# Mutating an antibody Fv against a PIN domain-containing protein

The target was a PIN domain-containing protein from Alphaproteobacteria.

Target sequence (residues cited without a prefix): MPCVLDASAVLCLLFSEKGADMVEARLGDASISVVNYTEVLSKLVDRGLDAEEAIRDLSDLDITVLPVGQEVAEEAARLRGLSKEAGLSLGDRFCLALARGLGVPAVTTDRAWKDIAKSAGIKVELVR

Starting Fv (heavy chain H: and light chain L:, each numbered sequentially): VH: EVQLVESGGGLVQPGGSLKLSCAASGFTFSDYSVHWVRQASGKGLEWVGRIFIGPESKATAYAASMRGRLTISRDDSKNTAFLQMNSLKSDDTAMYYCVISNESAFIQWGQGTLVTVSS VL: DIVMTQSPLSLSVTPGEPASISCRSSQSLLNGNGDNQLEWYLQKPGQSPQPLIYLASNRFSGVPDRFSGSGSGTDFTLKIIRVEAEDAGTYYCMQGMFLKYTFGQGTRLEIK

The predicted pose of the binder on its target:
Amino acid sequence: MPCVLDASAVLCLLFSEKGADMVEARLGDASISVVNYTEVLSKLVDRGLDAEEAIRDLSDLDITVLPVGQEVAEEAARLRGLSKEAGLSLGDRFCLALARGLGVPAVTTDRAWKDIAKSAGIKVELVR
Amino acid sequence: EVQLVESGGGLVQPGGSLKLSCAASGFTFSDYSVHWVRQASGKGLEWVGRIFIGPESKATAYAASMRGRLTISRDDSKNTAFLQMNSLKSDDTAMYYCVISNESAFIQWGQGTLVTVSS
Amino acid sequence: DIVMTQSPLSLSVTPGEPASISCRSSQSLLNGNGDNQLEWYLQKPGQSPQPLIYLASNRFSGVPDRFSGSGSGTDFTLKIIRVEAEDAGTYYCMQGMFLKYTFGQGTRLEIK
């Protein structure tokens, strides 16, 4: 079943944290917004990986990187009111907006997404 | 009984190609990530790469030195994983092991198949 | 890739005496759960490797109590309280961060 991965879910897999097996099972059927993709790469670089190596390693994981257009950006802005007090980042809102636009679940490690997803009519799967 | 049996090894000339197979039995093969590990005679172990579980089974990871030279694939309907090796060099001479893993560890190794690259 | 360095590379031990093998990684193996992505394996002559320790300190099922793993971050140790003849072989540490794996060079344990 198709899904959109949050940066936290991909990092959970990369660092072999609790829930990594649930994320692994989604490889080949998962997408990630280019915004969240950039977050994952940035975190790997912060951890000392060469950027070109990180790009190649992620390209091997069979996750479809999707561009985000004006419609997704506008939907991410519409989520600001529901998500602000939960502390969701701009990247988190892009993930949720993309998932809503595609009609598929968003996959995250962050429990705060469950409440917002219910209010916004977005399916959320928690991998932790 | 859980088994992994490698095959397809042998003598090949430099620049040649070889495809190794890993046949699995006695467990649900599609639930496990599959790795290839090699060991040259008298040397240490070297992880080559892996293919993940999941729909369509296309996600992989490779040692940096192996990317672009080797391709790992699997066919869950046949309980088989493969290692395609191209443009072989003498330093690719090694015993090649098929290994399955769960989230925490390598849990089952095959017996290995020997690849010899020699003129 | 993360580099794993073992020492010593060779060790000769009298039966009943302790043995200790060190493994150092080029970067931390600690993840957000507090787990260290470090394993130990034993390869006996003519055999494929067999697992000993996972997550730095947990013994695999069937591994004798005389084996223990310790350490965190970048420095890890495998200890054998009282070495037995069947413990002879080459010991490897292996890291598993970022979905990729690297072995140490191996430590050959010989029984006097």
């Amino acid at each position: 079943m198709p899904c959109v991965l949050d940066a936290s879910a991909v990092l959970c897999l990369l660092f072999s944290e609790k829930g990594a097996d649930m994320v692994e099972a989604r490889l080949g059927d998962a997408s990630i917004s280019v915004v969240n993709y950039t977050e994952v790469l940035s975190k790997l670089v912060d951890r000392g990986l060469d950027a070109e190596e990180a790009i190649r390693d992620l390209s091997d994981l069979d996750i479809t990187v999707l561009p985000v257009g004006q419609e997704v950006a506008e939907e991410a802005a519409r989520l600001r009111g529901l998500s602000k007090e939960a502390g969701l980042s701009l990247g988190d809102r892009f993930c949720l907006a993309l998932a809503r636009g595609l009609g598929v679940p968003a996959v995250t490690t962050d429990r705060a997404w469950k409440d917002i997803a219910k209010s916004a009519g977005i399916k959320v799967e928690l991998v932790r | 009984e859980v088994q992994l049996v490698e095959s397809g090894g042998g003598l090949v000339q430099p620049g040649g190609s070889l495809k190794l197979s890993c046949a699995a039995s006695g467990f649900t093969f599609s639930d496990y990530s599959v790795h290839w590990v090699r060991q040259a005679s008298g040397k240490g172990l070297e992880w080559v790469g892996r293919i993940f579980i999941g729909p369509e089974s296309k996600a992989t990871a490779y040692a940096a030195s192996m990317r672009g030279r080797l391709t790992i694939s699997r066919d869950d309907s046949k309980n088989t994983a493969f290692l395609q090796m191209n443009s072989l060099k003498s330093d690719d001479t090694a015993m090649y092991y098929c290994v399955i893993s769960n989230e925490s560890a390598f849990i089952q190794w095959g017996q290995g198949t020997l690849v010899t690259v020699s003129s | 890739d993360i580099v794993m360095t073992q020492s010593p590379l060779s060790l000769s031990v009298t039966p009943g005496e302790p043995a200790s093998i060190s493994c150092r990684s080029s970067q931390s193996l600690l993840n957000g759960n507090g787990d260290n992505q470090l394993e130990w394996y034993l390869q006996k002559p003519g055999q494929s490797p067999q697992p000993l320790i996972y997550l730095a300190s947990n013994r695999f099922s069937g591994v004798p109590d005389r084996f223990s793993g310790s350490g965190s971050g970048t420095d890890f140790t495998l200890k054998i309280i009282r070495v037995e003849a069947e413990d002879a072989g080459t010991y490897y540490c292996m890291q598993g961060m970022f979905l990729k794996y690297t072995f140490g060079q191996g430590t050959r344990l010989e029984i006097k």

All structures and binding effects described here were predicted by computation; none were measured.

## Step 1

With L:Asn31→Met and L:Gly96→Thr, the antibody was predicted to bind far more loosely than the starting Fv, which remained the working design. In CDR-L1, L:Asn31 had hydrogen-bonded to the target backbone at Phe15 and Ser16. Methionine kept the packing against Phe15 and Glu17 but lacked the amide for those bonds, and neighboring L:Gly32 and L:Asn33 lost hold of Glu17. In CDR-L3, L:Thr96 only grazed Ser16, as glycine had.

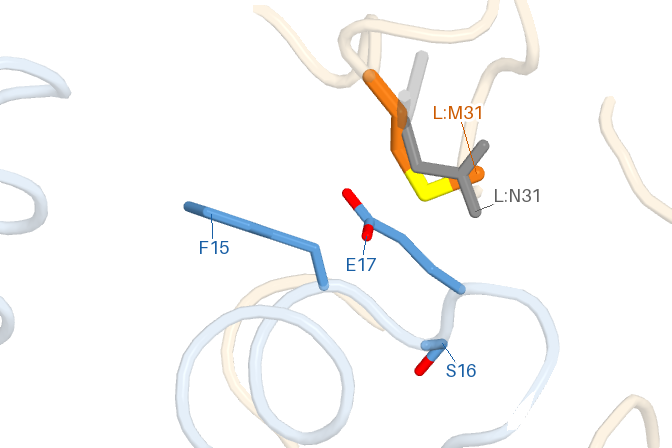
L:Asn31→Met beside Phe15, Ser16 and Glu17, with the old side chain gray, the new one orange and target residues blue. These views use one predicted model apiece and draw its polar contacts as dashes; the text follows the consensus of the predictions, so the two can differ.

## Step 2

Computationally, the antibody carrying H:Arg50→Ile and L:Phe98→Trp bound much less favorably than the working design. No reliable pose emerged, so only the old contacts offered clues. Isoleucine could not replace the CDR-H2 salt bridge to Glu24, and tryptophan may have been too large where L:Phe98 had rested against Phe15, Leu44 and Leu49.

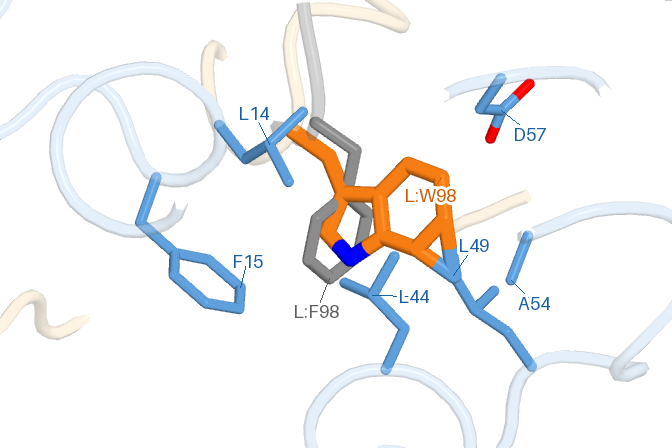
L:Phe98→Trp with target residues Leu14, Phe15, Leu44 and Leu49.

## Step 3

With H:Ile53→Lys and L:Asn31→Tyr, affinity was expected to fall steeply. In CDR-H2, lysine kept the backbone hydrogen bond to Glu24 and traded packing on Ala25 for Asp21. Tyrosine reached Arg47 but gave up the bonds to the Phe15 and Ser16 backbone, while its neighbors again released Glu17. The resemblance to step 1 suggested that this loop depended on the small amide.

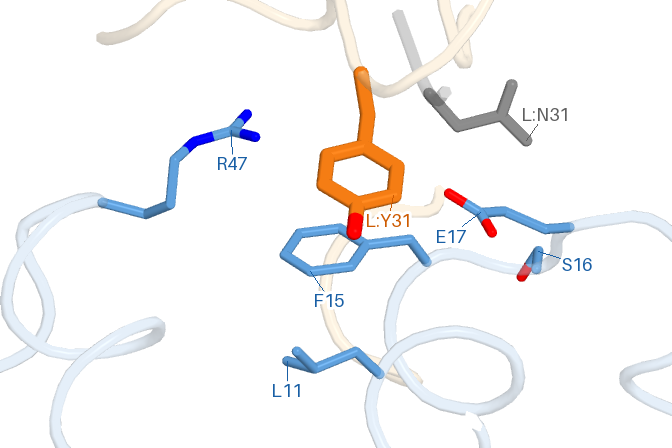
L:Asn31→Tyr with target residues Phe15, Ser16, Glu17 and Arg47.

## Step 4

Modelling suggested that L:Asn31→Leu with L:Asn33→Lys severely hindered recognition of the target. The complex could not be placed with confidence. Both asparagines had lain against Glu17, and leucine, though similar in size, could not supply the side-chain hydrogen bonds of L:Asn31.

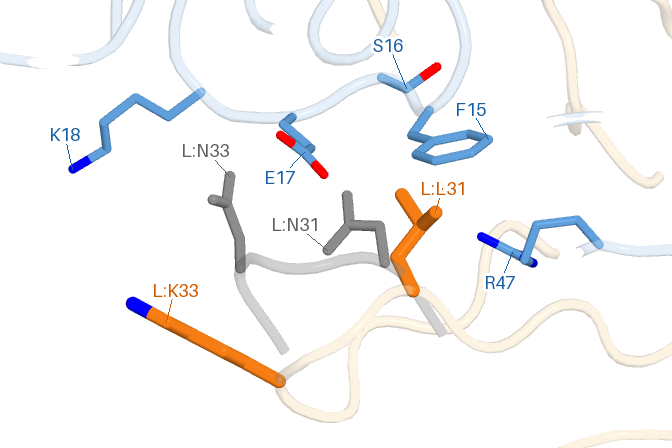
L:Asn31→Leu and L:Asn33→Lys with target residues Phe15 through Lys18.

## Step 5

Carrying L:Met97→Tyr and L:Lys100→Arg, the antibody was predicted to bind better, and it became the working design. In CDR-L3, tyrosine preserved the packing on Phe15 and added a hydrogen bond to Arg47, while arginine retained the salt bridges to Glu53 and Asp57.

Elsewhere, framework residues H:Thr60 and H:Tyr62 gained contacts with Asp60, and L:Asn33 reached Lys18, although L:Asn31 left Phe15 and L:Phe98 lost its backbone bond to Leu14. A ring with a polar tip plausibly suited the site between Phe15 and Arg47, but neither mutation was tested alone.

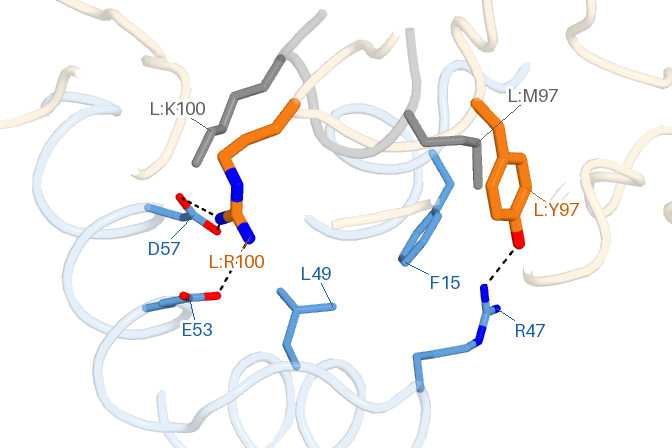
L:Met97→Tyr and L:Lys100→Arg with target residues Phe15, Arg47, Glu53 and Asp57.

## Step 6

Once H:Glu56→Asn and H:Ser101→Gly were made, the computed interaction stayed about as strong, and the working design was retained. Neither original residue had steadily touched the target. Asparagine in CDR-H2 merely brushed Gly28 and Asp62, and glycine in CDR-H3 made no lasting contact, consistent with both positions being peripheral.

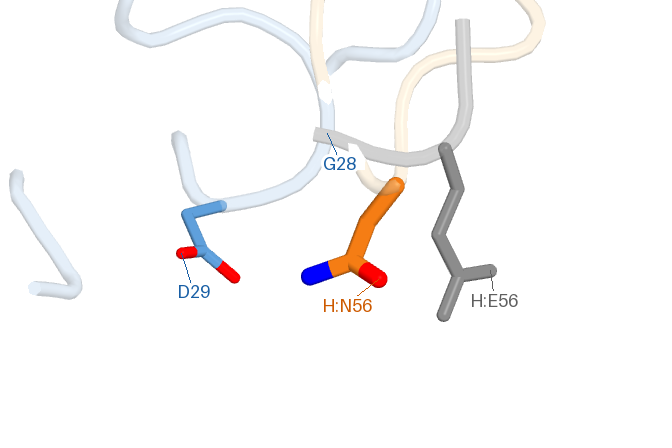
H:Glu56→Asn with target residues Gly28 and Asp29.

## Step 7

The variant with H:Gly54→His and H:Pro55→Leu was predicted to be a looser binder than the working design. The faint contacts of these CDR-H2 positions around Ala25 and Leu27 disappeared. H:Phe52 also left Leu27, and H:Thr60 lost a hydrogen bond to Asp60. Glycine and proline have unusual backbone preferences and may have shaped the loop for their neighbors.

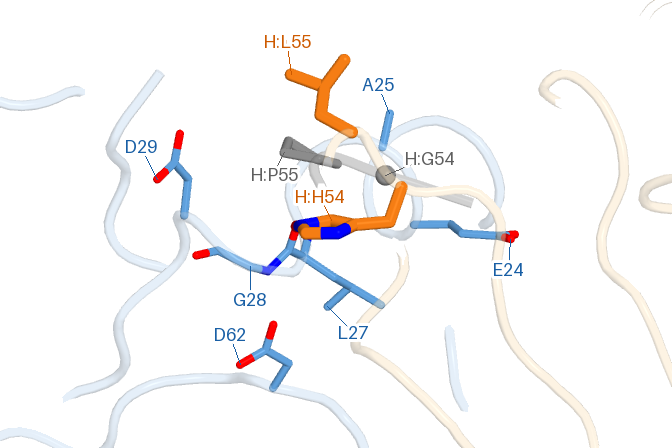
H:Gly54→His and H:Pro55→Leu with target residues Glu24, Ala25 and Leu27.

## Step 8

In the calculations, the antibody bearing H:Arg50→Leu and L:Asn31→Thr compared very unfavorably with the working design. It adopted no dependable pose. Beforehand, H:Arg50 had only skimmed Glu24, and L:Asn31 had packed against Glu17. These modest contacts did not explain so large a loss, although it echoed earlier pairs involving either position.

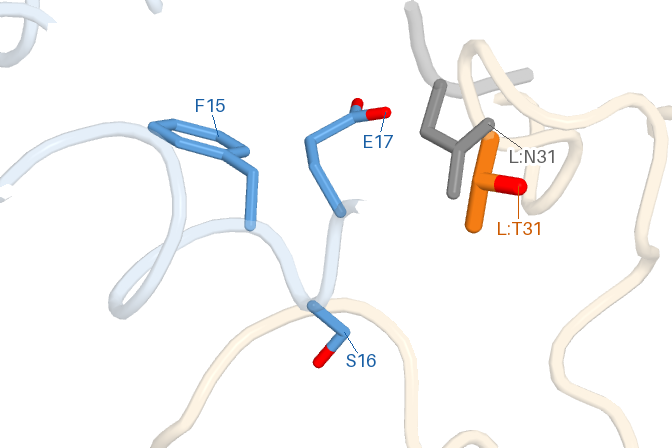
L:Asn31→Thr with target residues Phe15, Ser16 and Glu17.

## Step 9

After H:Phe52→Met and L:Arg100→Lys, predicted affinity dropped sharply. The CDR-H2 phenylalanine had nestled among Leu13, Glu24, Leu27 and Leu61, whereas methionine reached only Glu24 and Leu61. Lysine kept the salt bridges to Glu53 and Asp57, but the Asp60 contacts gained in step 5 vanished. Poorer coverage of the leucines was a likely cause, though the return to lysine could have contributed.

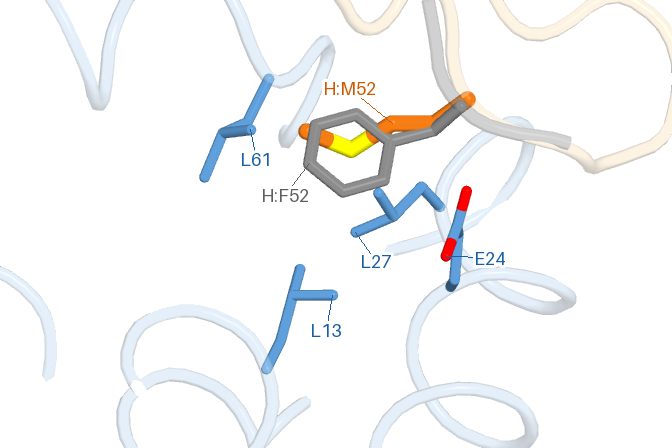
H:Phe52→Met with target residues Leu13, Glu24, Leu27 and Leu61.

## Step 10

The model indicated that H:Pro55→Gly with L:Tyr97→Asn greatly impaired recognition. The short asparagine neither packed on Phe15 nor bonded to Arg47, and glycine lost proline's light touch on Ala25 and Leu27. New hydrogen bonds from H:Glu103 to the stretch from Gly19 to Asp21 evidently did not compensate. The missing ring, a more flexible CDR-H2, or both could have been responsible.

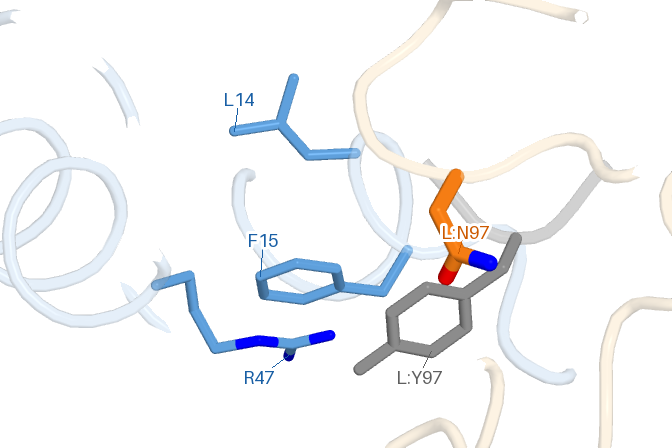
L:Tyr97→Asn with target residues Leu14, Phe15 and Arg47.

## Step 11

Carrying H:Ala59→Phe and L:Arg100→Met, the antibody was computed to bind far worse than the working design. Its placement on the target was uncertain. The small CDR-H2 alanine had fitted against Leu27 and Leu61, where a ring may have lacked room, and uncharged methionine could not form salt bridges with Glu53 and Asp57.

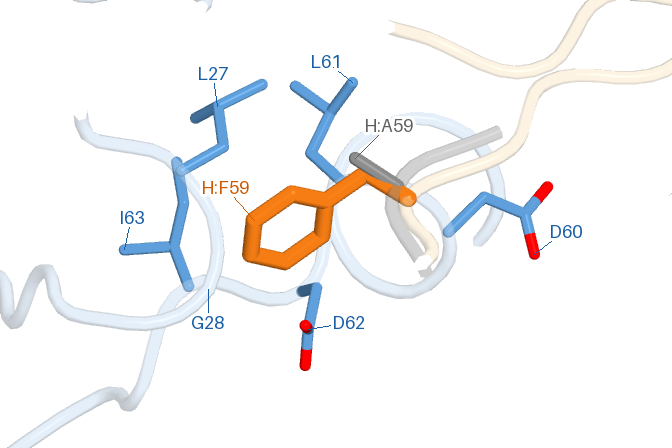
H:Ala59→Phe, laid onto the earlier design's pose, with target residues Leu27, Asp60 and Leu61.

## Step 12

Once H:Ile53→Gln and L:Arg100→Asn were introduced, the modelled interaction was badly undermined. Glutamine kept the Glu24 contacts, packed on Ala25 and bonded to the Asp21 backbone. L:Asn100, however, made no steady contact, so its position no longer engaged Glu53 or Asp57, and contacts with Asp60 and Lys18 also lapsed. As in step 11, removing a positive charge from beside an acidic helix probably mattered.

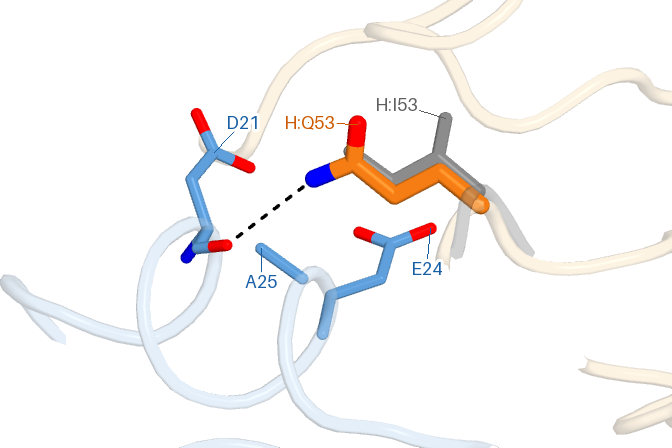
H:Ile53→Gln with target residues Asp21, Glu24 and Ala25.

## Step 13

With H:Phe52→Gly and L:Gly96→Pro, predicted binding was far looser than in the working design. Proline preserved the backbone hydrogen bond to Ser16. Glycine abandoned Leu13, Leu27 and Leu61, and nearby H:Ile53 and H:Ala59 lost packing too. Together with step 9, this pointed to a need for the aromatic ring, without excluding a cost from proline.

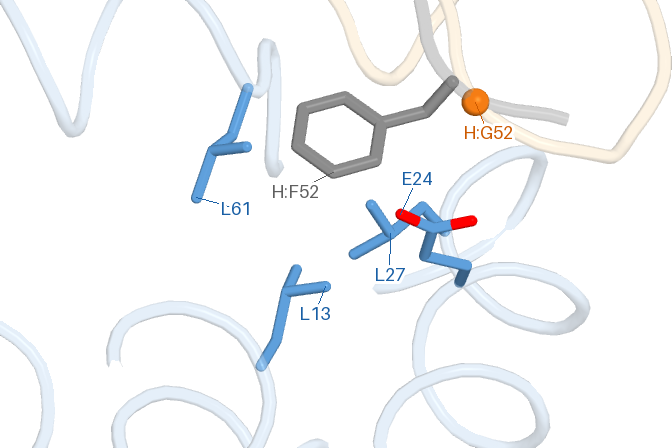
H:Phe52→Gly with target residues Leu13, Glu24, Leu27 and Leu61.

## Step 14

Computationally, the antibody carrying H:Phe106→Met and L:Phe98→Tyr bound comparably to the working design, and neither mutation was kept. Tyrosine retained the packing on Phe15 and Leu49, extended it to Leu14, Leu44 and Asp57, and hydrogen-bonded to Asp57. Perhaps offsetting this, L:Arg100 lost its salt bridge to Glu53 and H:Tyr62 left Asp60. In CDR-H3, neither H:Phe106 nor its replacement touched the target steadily.

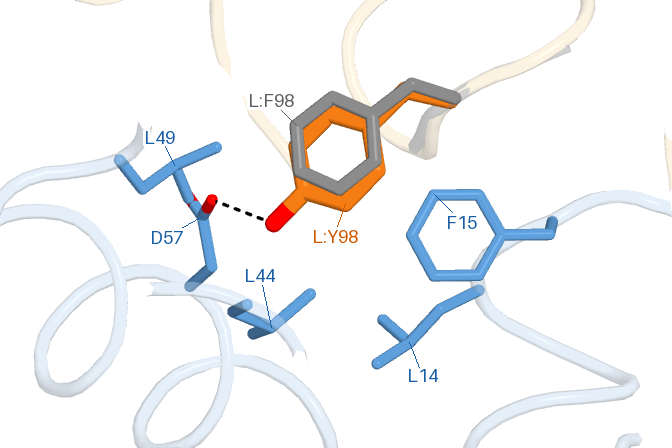
L:Phe98→Tyr with target residues Leu14, Phe15, Leu44, Leu49 and Asp57.

## Step 15

With H:Ile53→Ser and L:Phe98→Tyr, affinity was expected to increase, and both mutations entered the working design. Serine kept the backbone bond to Glu24 and replaced nonpolar packing with a side-chain hydrogen bond, while H:Ser33 in CDR-H1 also bonded to Glu24. Tyrosine repeated its step 14 contacts, this time with the Glu53 salt bridge and Asp60 packing intact. A hydroxyl plausibly suited the glutamate better than isoleucine had, but this variant also differed from step 14 in retaining H:Phe106, so serine's share remained uncertain.

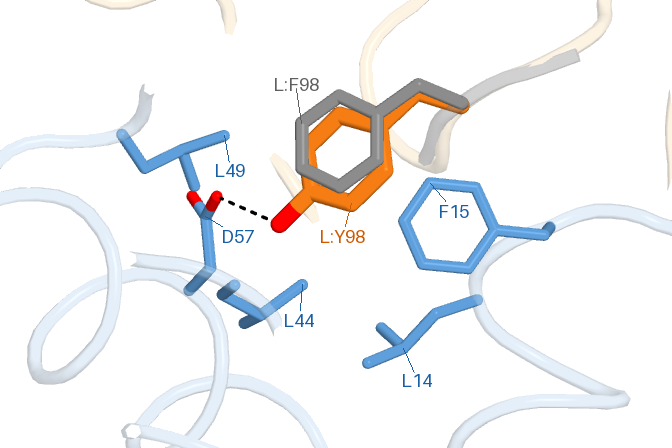
L:Phe98→Tyr among target residues Leu14, Phe15, Leu44, Leu49 and Asp57.

## The final design and the target's preferences

The step 15 variant was the best overall and was predicted to bind far better than the starting Fv. It combined H:Ile53→Ser, L:Met97→Tyr, L:Phe98→Tyr and L:Lys100→Arg.

Final Fv: VH: EVQLVESGGGLVQPGGSLKLSCAASGFTFSDYSVHWVRQASGKGLEWVGRIFSGPESKATAYAASMRGRLTISRDDSKNTAFLQMNSLKSDDTAMYYCVISNESAFIQWGQGTLVTVSS VL: DIVMTQSPLSLSVTPGEPASISCRSSQSLLNGNGDNQLEWYLQKPGQSPQPLIYLASNRFSGVPDRFSGSGSGTDFTLKIIRVEAEDAGTYYCMQGYYLRYTFGQGTRLEIK

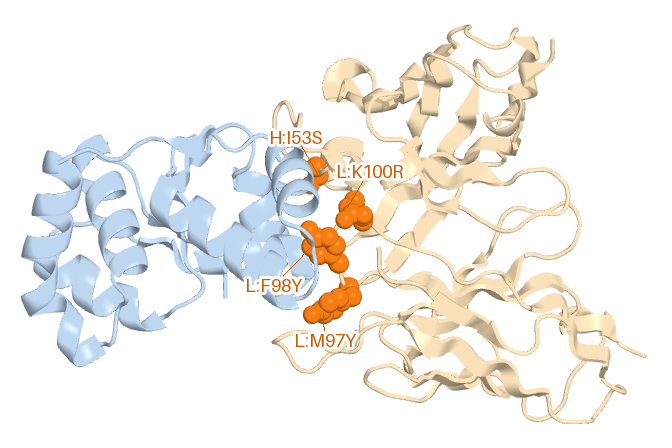
The whole final complex, with the target pale blue, the antibody pale orange and side chains that differ from the start as orange spheres.

Because mutations came in pairs, preferences at single positions remained inferences. In CDR-L3, the predictions favored aromatic rings with polar tips: L:Tyr97 between Phe15 and Arg47, and L:Tyr98 against Phe15 and nearby leucines while bonding to Asp57. They also favored a positive residue facing Glu53 and Asp57, as L:Arg100 provided, and the small amide of L:Asn31 beside the backbone around Ser16.

In the heavy chain, they favored the ring of H:Phe52 on Leu13, Leu27 and Leu61, a small H:Ala59 alongside it, and the hydroxyl of H:Ser53 at Glu24. Framework residues H:Thr60, H:Tyr62 and H:Arg67 held Asp60 but were never varied.

The predictions argued against replacing L:Asn31 or H:Arg50, removing the ring of H:Phe52 or L:Tyr97, neutralizing L:Arg100, altering H:Gly54 and H:Pro55, or introducing the bulk of H:Phe59 or L:Trp98.